Designing a minibinder against NusB

The target is the transcription antitermination factor NusB from Mycoplasma suis.

Target sequence: MNIESESSNRFTRLQKRIHICEAIYSDLIWSELNESRKIGEVGKNFWSDFEWRIFKKYIKNKDSFIEQINNLLRDDWDVGRLNLSILAILLEAFSEYSVYKTTPAVLIQQSVQIAKDYGEDEYKLVHAVIDNYIKKLQIQEREED

Starting binder sequence: MSAEEEYEEAKEKLEAAKNGSEEDIEELVKLLARLAFHGREYYEEIDSLEEELKQILKKSFKADKIIKKILQ

Here is the predicted structure of the unmutated complex.
Amino acid sequence: MNIESESSNRFTRLQKRIHICEAIYSDLIWSELNESRKIGEVGKNFWSDFEWRIFKKYIKNKDSFIEQINNLLRDDWDVGRLNLSILAILLEAFSEYSVYKTTPAVLIQQSVQIAKDYGEDEYKLVHAVIDNYIKKLQIQEREED
Amino acid sequence: MSAEEEYEEAKEKLEAAKNGSEEDIEELVKLLARLAFHGREYYEEIDSLEEELKQILKKSFKADKIIKKILQ
Repeated sequence: MNIESESSNRFTRLQKRIHICEAIYSDLIWSELNESRKIGEVGKNFWSDFEWRIFKKYIKNKDSFIEQINNLLRDDWDVGRLNLSILAILLEAFSEYSVYKTTPAVLIQQSVQIAKDYGEDEYKLVHAVIDNYIKKLQIQEREED
Repeated sequence: MSAEEEYEEAKEKLEAAKNGSEEDIEELVKLLARLAFHGREYYEEIDSLEEELKQILKKSFKADKIIKKILQ
């Protein structure tokens, strides 16, 4: 899917990824405790197709993505031990890759950049989980042949 | 608005949210989401606000779910 005209966008791709992370963070708080609540609306009227398609992918697949993230963590960890912002970054990355197949190096660099202020352990975890997810998908694609 | 101003507003909304207003809770969630990705100097404070919000939500919504199950 081609992204719409860059001349219509007033935000960088990094800023757009952060907008998606904010929306996912809000959704994680609401949906866990009250599924009847509206999904967070941060920036919705300013979103381009990039943000909307990724966020819709997240909404449609969030339970599956969370399960996959949990399986990629160490055996003594689960997603409940992750900071919610780190979980949101991972969910954005999984959703973006599912929609656009963003080059893995770019996806990892952007996600790590968002996570870096949380600390070295956090951004290294983000790097490893995204890398392992993509590798796992590549193996699954070969087995489906 | 600066991260300090958003943090102060989030504290005010947290106190309002303790009285159960859905609109105040929604505004608090939006402020926390912004702080989580723009307010890096407030990481520990953000974690504290997040935990307090989760406690408010667990008490409010858990009771609602129990009541709905009983009435069904």

All structures and binding outcomes described here are computed predictions, and none has been measured.

Step 1, L32A+Y43K+F61A, is predicted to impair binding relative to the starting design. The binder's Leu32 and Phe61 rest against target Tyr25 and Leu33, respectively, and the alanines give up most of that contact. Lys43 keeps the tyrosine's contact with target Tyr118 but not with Asp117. The binder also shifts, and its Glu50 loses a hydrogen bond to target Tyr25. The starting design stays.

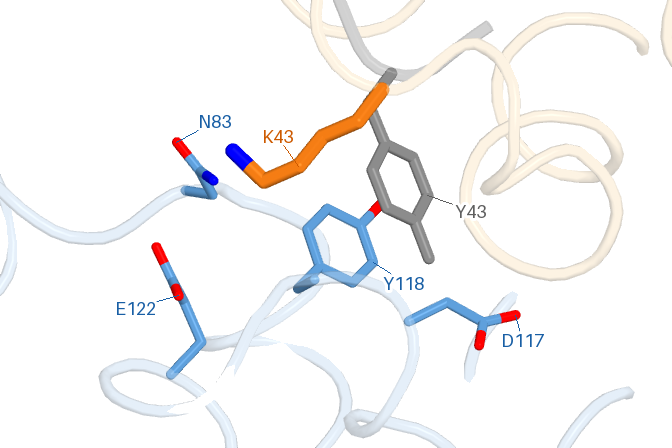
Y43K, with the old side chain in gray, the new one in orange, and target Asn83, Asp117, Tyr118 and Glu122 in blue. In every panel, a dashed line is a polar contact in that particular model; the text follows the consensus of the predictions, so the two can differ.

Step 2, K30R+Y43R+S60I, is a predicted gain. Binder positions 30 and 60 make no lasting contact before or after. The binder shifts, and its Arg43 lies against target Tyr118 while hydrogen bonding to the backbone of Asp117. Arginine's long reach and hydrogen bond donors make it the likeliest contributor, though it is not tested alone. This becomes the best design so far.

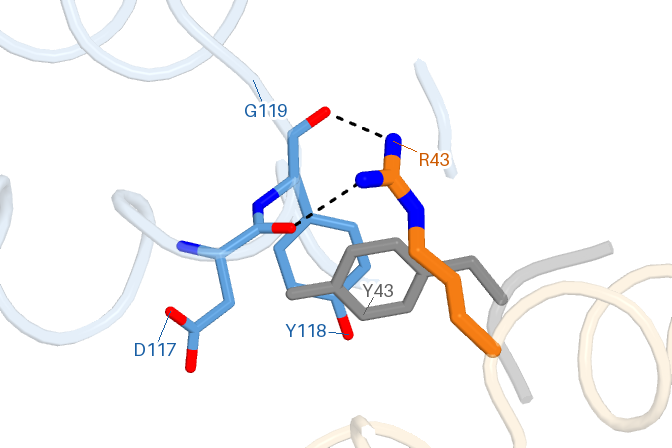
Y43R beside target Asp117, Tyr118 and Gly119.

Step 3, V29A+R30T+H38N, is predicted to be deleterious and is dropped. Binder Val29 nestles against target Ser26, Ile29 and Trp30, which the smaller alanine only grazes. Binder Thr30 brushes target Ser26, and Asn38 keeps the histidine's hydrogen bond to target Glu22. The binder's own Glu22 loses its salt bridge to target Arg37. Thinner hydrophobic packing is a plausible cause.

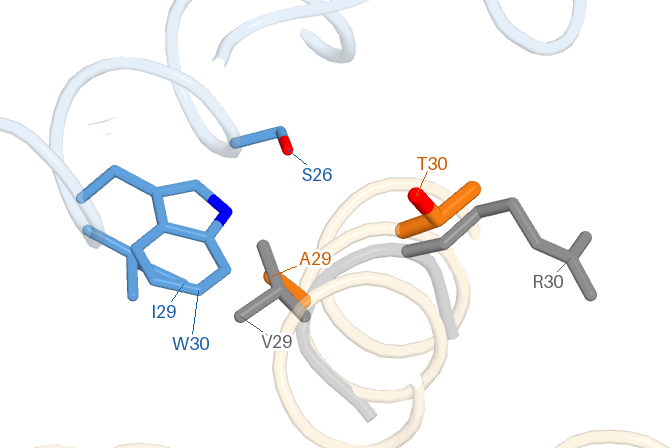
V29A+R30T near target Ser26, Ile29 and Trp30.

In step 4, E22D+F37M gives a predicted loss. Binder Asp22 preserves the salt bridge to target Arg37. Binder Phe37, on the second helix, fills a pocket formed by target Cys21, Glu22, Tyr25, Ser85, Ile89 and Ile114, and methionine no longer reaches the isoleucines. A flexible chain probably fills this pocket less well than the ring. Neither edit is kept.

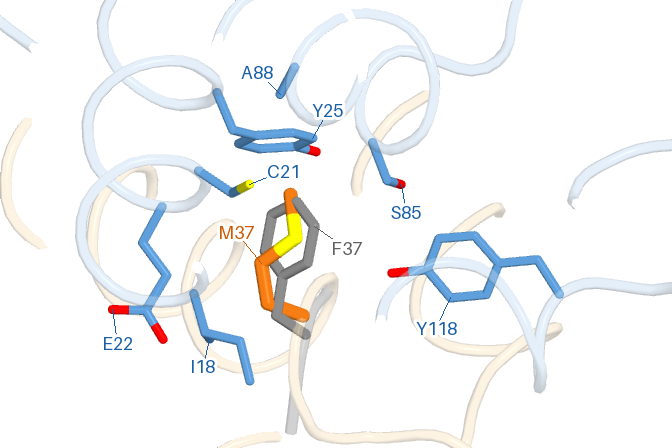
F37M among target Cys21, Glu22, Tyr25, Ser85 and Tyr118.

Step 5, V29A+R30T+E50Q, is predicted to be severely damaging and is discarded. The binder cannot be placed reliably, so its new contacts are unknown. The edits alter both the valine beside target Ile29 and Trp30 and the glutamate that hydrogen bonds to target Tyr25. Disturbing both sites together may explain why the loss exceeds that of step 3.

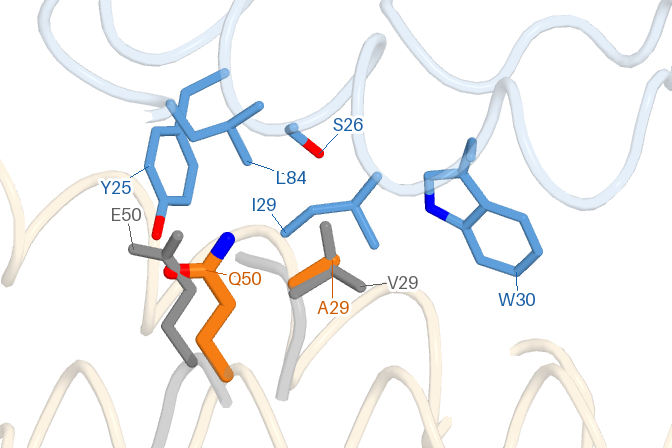
V29A+E50Q with target Tyr25, Ser26, Ile29, Trp30 and Leu84.

Step 6, E26K+V29A, brings a large predicted loss. In the best design so far, binder Glu26 and Val29 both lean on target Trp30. The variant reverses the charge of one and shortens the other, and it has no dependable placement from which to tell their effects apart. It is set aside.

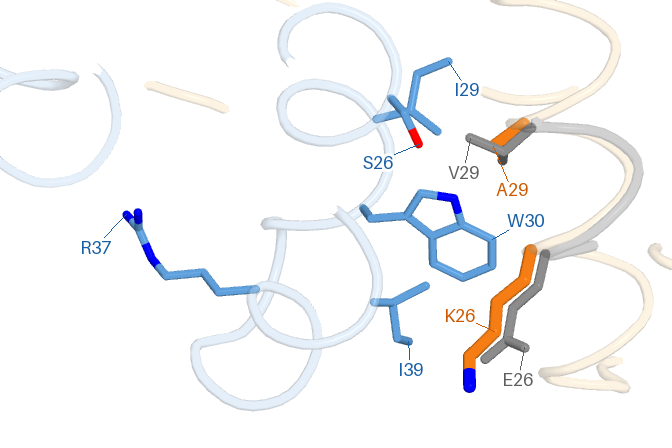
E26K+V29A near target Ser26, Ile29, Trp30, Arg37 and Ile39.

Step 7, E26K+E50Q, is predicted to impair binding and is not kept. Binder Lys26 lies against target Trp30 as the glutamate does. Binder Gln50 retains the hydrogen bond to target Tyr25, but its packing moves from that ring to target Leu84. These modest changes do not clearly explain the result.

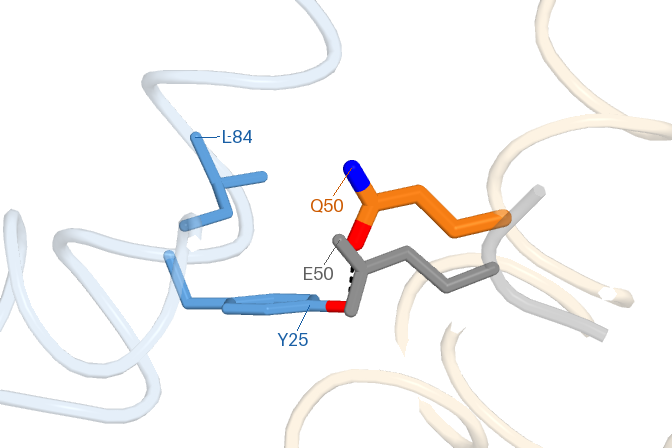
E50Q beside target Tyr25 and Leu84.

For step 8, V29F+R34Q, the prediction is a loss, and both edits are dropped. Binder Phe29 meets target Ser26, Ile29 and Trp30 just as valine does, and position 34 only skims target Glu22 with either side chain. Binder Ile25, however, loses contact with target Trp30, which suggests that the bulky ring crowds this patch.

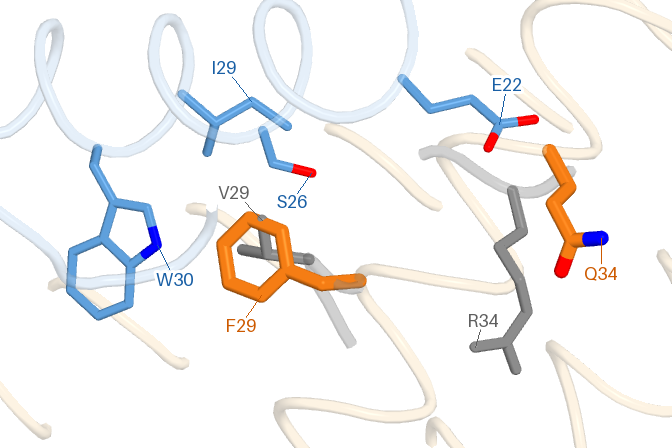
V29F+R34Q with target Glu22, Ser26, Ile29 and Trp30.

Step 9, I25L+E50S, is predicted to improve binding. Ser50, on the binder's third helix, keeps both the hydrogen bond and the packing with target Tyr25, while Leu25 touches target Trp30 more lightly than isoleucine. Target Arg37 gains contact with binder Phe61 and loses its salt bridge to binder Glu22. A small, neutral hydroxyl may suit the tyrosine better than a carboxylate, though the edits are not separated. Both enter the best design so far.

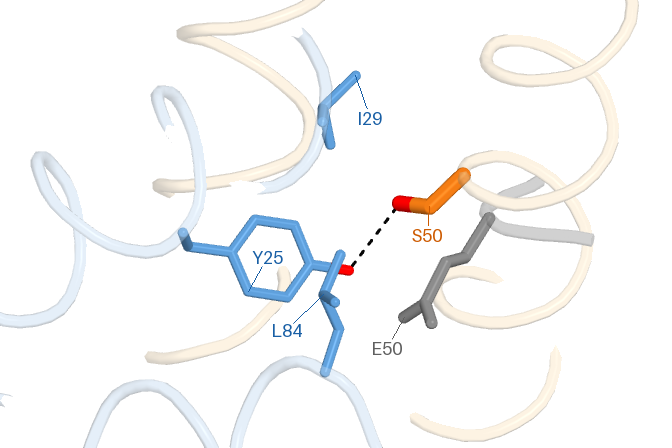
E50S beside target Tyr25, Ile29 and Leu84.

Step 10, R30K+L32A+F37Y, is predicted to be strongly deleterious and is discarded. No reliable arrangement of the complex emerges. Beforehand, binder Arg30 and Leu32 make only glancing contacts, whereas Phe37 reaches target Ile89 and Ile114. A tyrosine hydroxyl could be costly in that nonpolar pocket, but the loss of Leu32 may also matter.

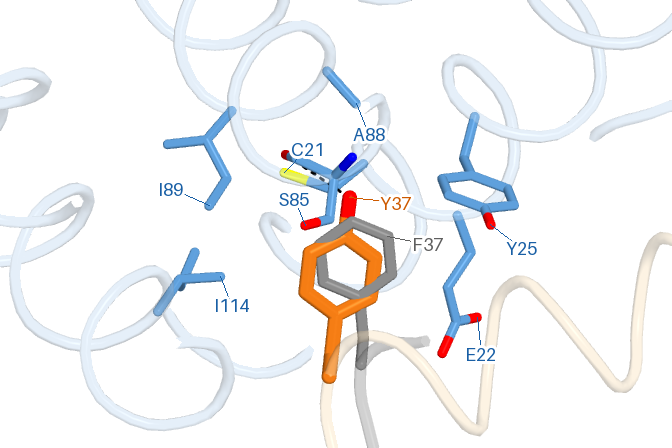
F37Y among target Cys21, Glu22, Tyr25, Ser85, Ile89 and Ile114.

Step 11, E26K+H38N, is predicted to be advantageous. Binder Lys26 keeps the contact with target Trp30 and extends to Ile39, while Asn38, in a binder loop, gives up the hydrogen bond to target Glu22. Binder Arg43 takes over packing against target Asp117 from Arg40, whose salt bridge disappears, and binder Phe61 moves from target Arg37 to Glu32. The lysine's long hydrocarbon stem may help, but each edit also appears in earlier predicted losses, so context seems to matter. This is now the best design so far.

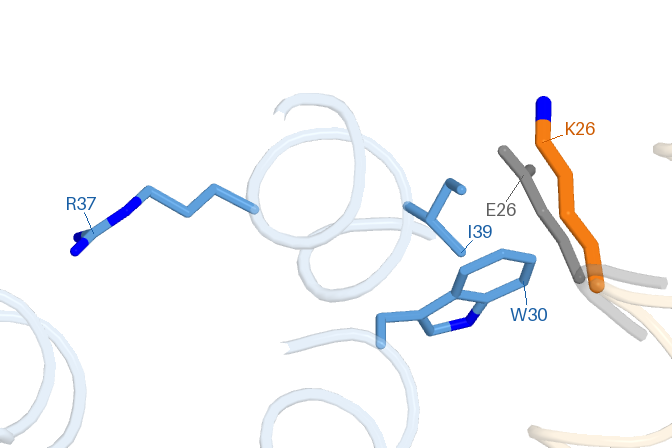
E26K near target Trp30, Arg37 and Ile39.

Step 12, A33G+D64R, produces a large predicted loss and is dropped. Binder Ala33 sits snugly against target Glu22 and Tyr25, which glycine hardly reaches, and position 64 stays off the interface. Binder Val29, Leu32 and Arg34 gain contacts, while Phe61 leaves target Glu32. Glycine removes a packing methyl group and tends to destabilize helices, so it is the likelier cause.

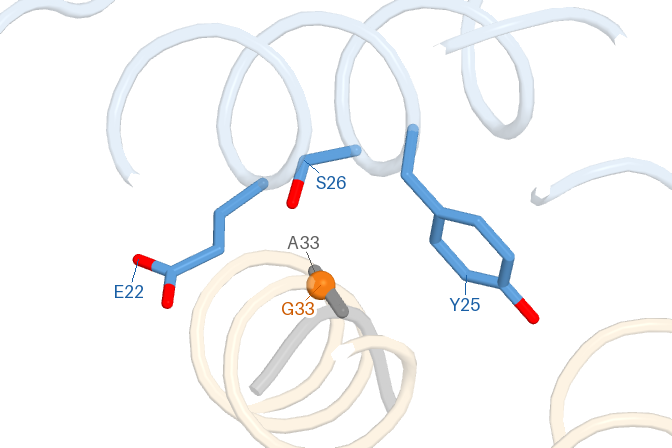
A33G facing target Glu22, Tyr25 and Ser26.

Step 13, L32A+K54M, is predicted to impair binding greatly and is not kept. Binder position 54 trades target Ile29 for Glu32, and the binder shifts. It gains contacts with target Glu22 and Asp117, but its Asp47 loses hydrogen bonds to target Tyr25 and Ser85, and its Lys26 leaves target Ile39. Position 32 only grazes target Tyr25 either way, so any role for the leucine may be indirect, perhaps in bracing the binder's helices.

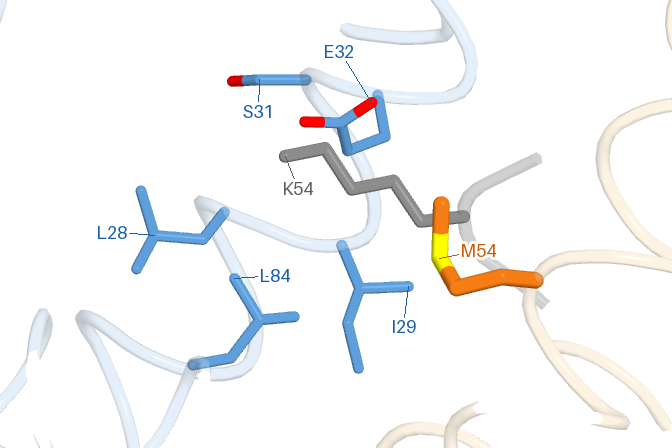
K54M near target Leu28, Ile29, Ser31 and Glu32.

Step 14, V29A+D47E+F61L, is predicted to be damaging. Binder Ala29 holds target Ile29 but releases Ser26 and Trp30. The longer Glu47 hydrogen bonds to target Ser85 and the backbone of Leu84, but no longer to Tyr25. Binder Leu61 covers target Glu32 and Leu33 as phenylalanine does, and binder Lys26 loses target Ile39. New contacts from binder Arg30 and Ala33 apparently do not compensate, and the edits are dropped.

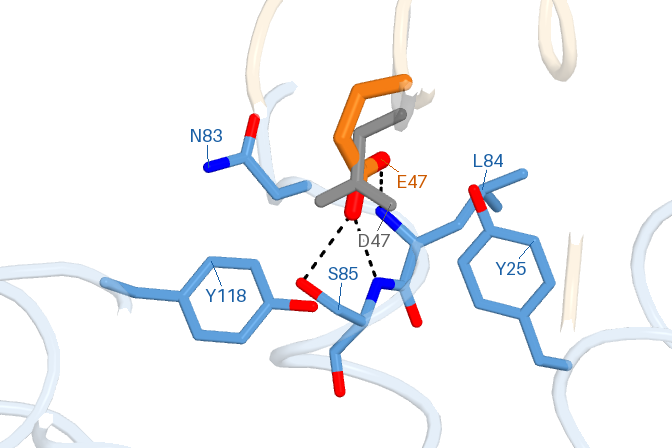
D47E among target Tyr25, Asn83, Leu84 and Ser85.

Step 16 follows the next one shown here in using the same parent, the design from step 11. Step 15, V29I+F37A+F61A, comes out as a large predicted loss, with no trustworthy placement of the binder. The alanines remove the ring that fills the pocket at target Ile89 and Ile114 and the ring that covers target Glu32 and Leu33. That probably outweighs the conservative change at binder position 29. None of the edits is kept.

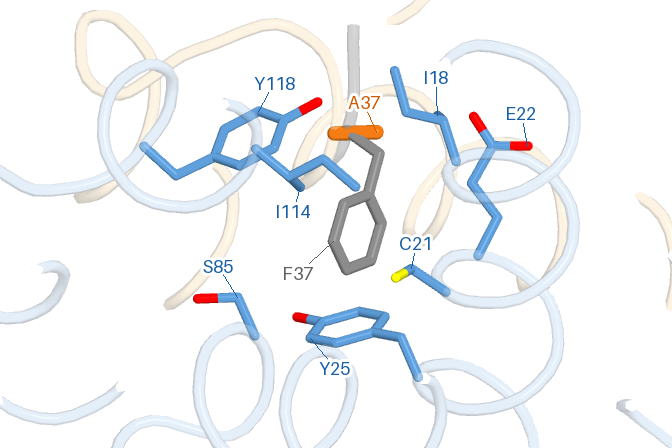
F37A among target Cys21, Glu22, Tyr25, Ser85 and Ile114.

Step 16, V29A+G39A, is predicted to be deleterious and is set aside. Binder Ala29 again retains only target Ile29, and loop position 39 loses its faint contact with target Asp117. Binder Ala33, Asn38 and Arg40 pick up contacts with target Ser26, Glu22 and Asp117, respectively, but these seem not to replace the valine's packing.

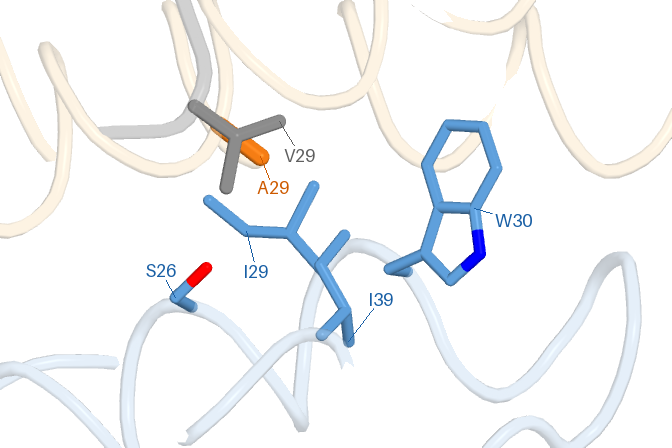
V29A near target Ser26, Ile29, Trp30 and Ile39.

Step 17, L25A+K54M, is a predicted loss and is discarded. In the best design so far, binder Leu25 rests on target Trp30, and alanine falls short of it. Binder Lys26 also loses target Ile39, while Met54 keeps the lysine's contact with target Ile29. Reduced cover around the tryptophan is a reasonable explanation, though K54M may contribute.

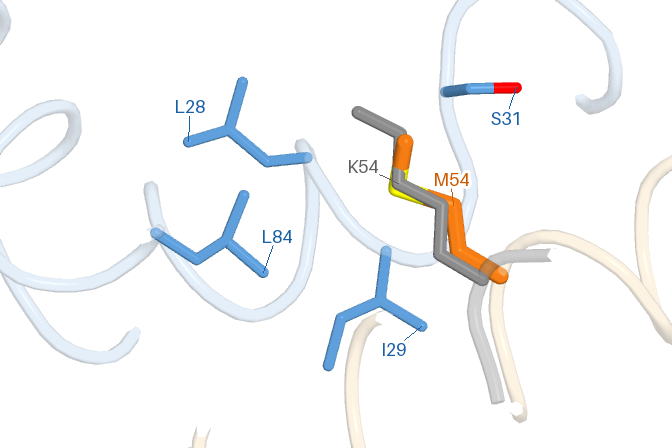
K54M beside target Leu28, Ile29, Ser31 and Leu84.

The best design overall is the one from step 11, carrying I25L+E26K+K30R+H38N+Y43R+E50S+S60I. It is a large predicted gain over the start, and its interface is modelled with confidence.

Final binder sequence: MSAEEEYEEAKEKLEAAKNGSEEDLKELVRLLARLAFNGREYREEIDSLSEELKQILKKIFKADKIIKKILQ

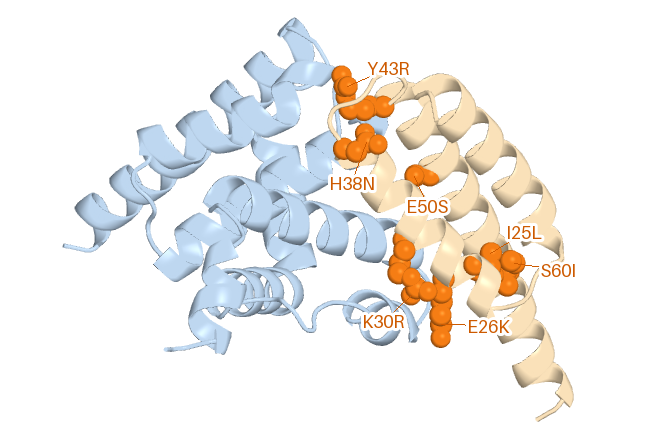
The final complex, with the target in pale blue, the binder in pale orange and the side chains that differ from the start as orange spheres.

The predictions favor a binder whose second helix lays closely fitted nonpolar side chains along the target helix bearing Tyr25, Ile29 and Trp30. On the binder, that means phenylalanine at 37 for the pocket reaching target Ile89 and Ile114, alanines at 33 and 36 against target Tyr25, and valine at 29. Binder Leu25 and Lys26 complete the cover of target Trp30.

On the third helix, the favored design offers short polar side chains, Asp47 and Ser50, to target Tyr25, with the aspartate also bonding to target Ser85. Binder Arg43 lies against target Asp117 and Tyr118, and binder Leu53, Lys54, Leu57, Lys58 and Phe61 cover the stretch from target Ile29 to Leu33.

The predictions disfavor designs that replace binder Phe37 with methionine, tyrosine or alanine, change Val29 to alanine or phenylalanine, put glycine at 33, or trim Leu25, Leu32 or Phe61 to alanine. Designs with Glu47, Gln50 or Met54 are also predicted losses. Every edit is tested alongside others, so these preferences are inferences. Overall, they favor preserving snug packing and the hydrogen bonds to target Tyr25 over keeping the salt bridges to target Arg37 and Asp117.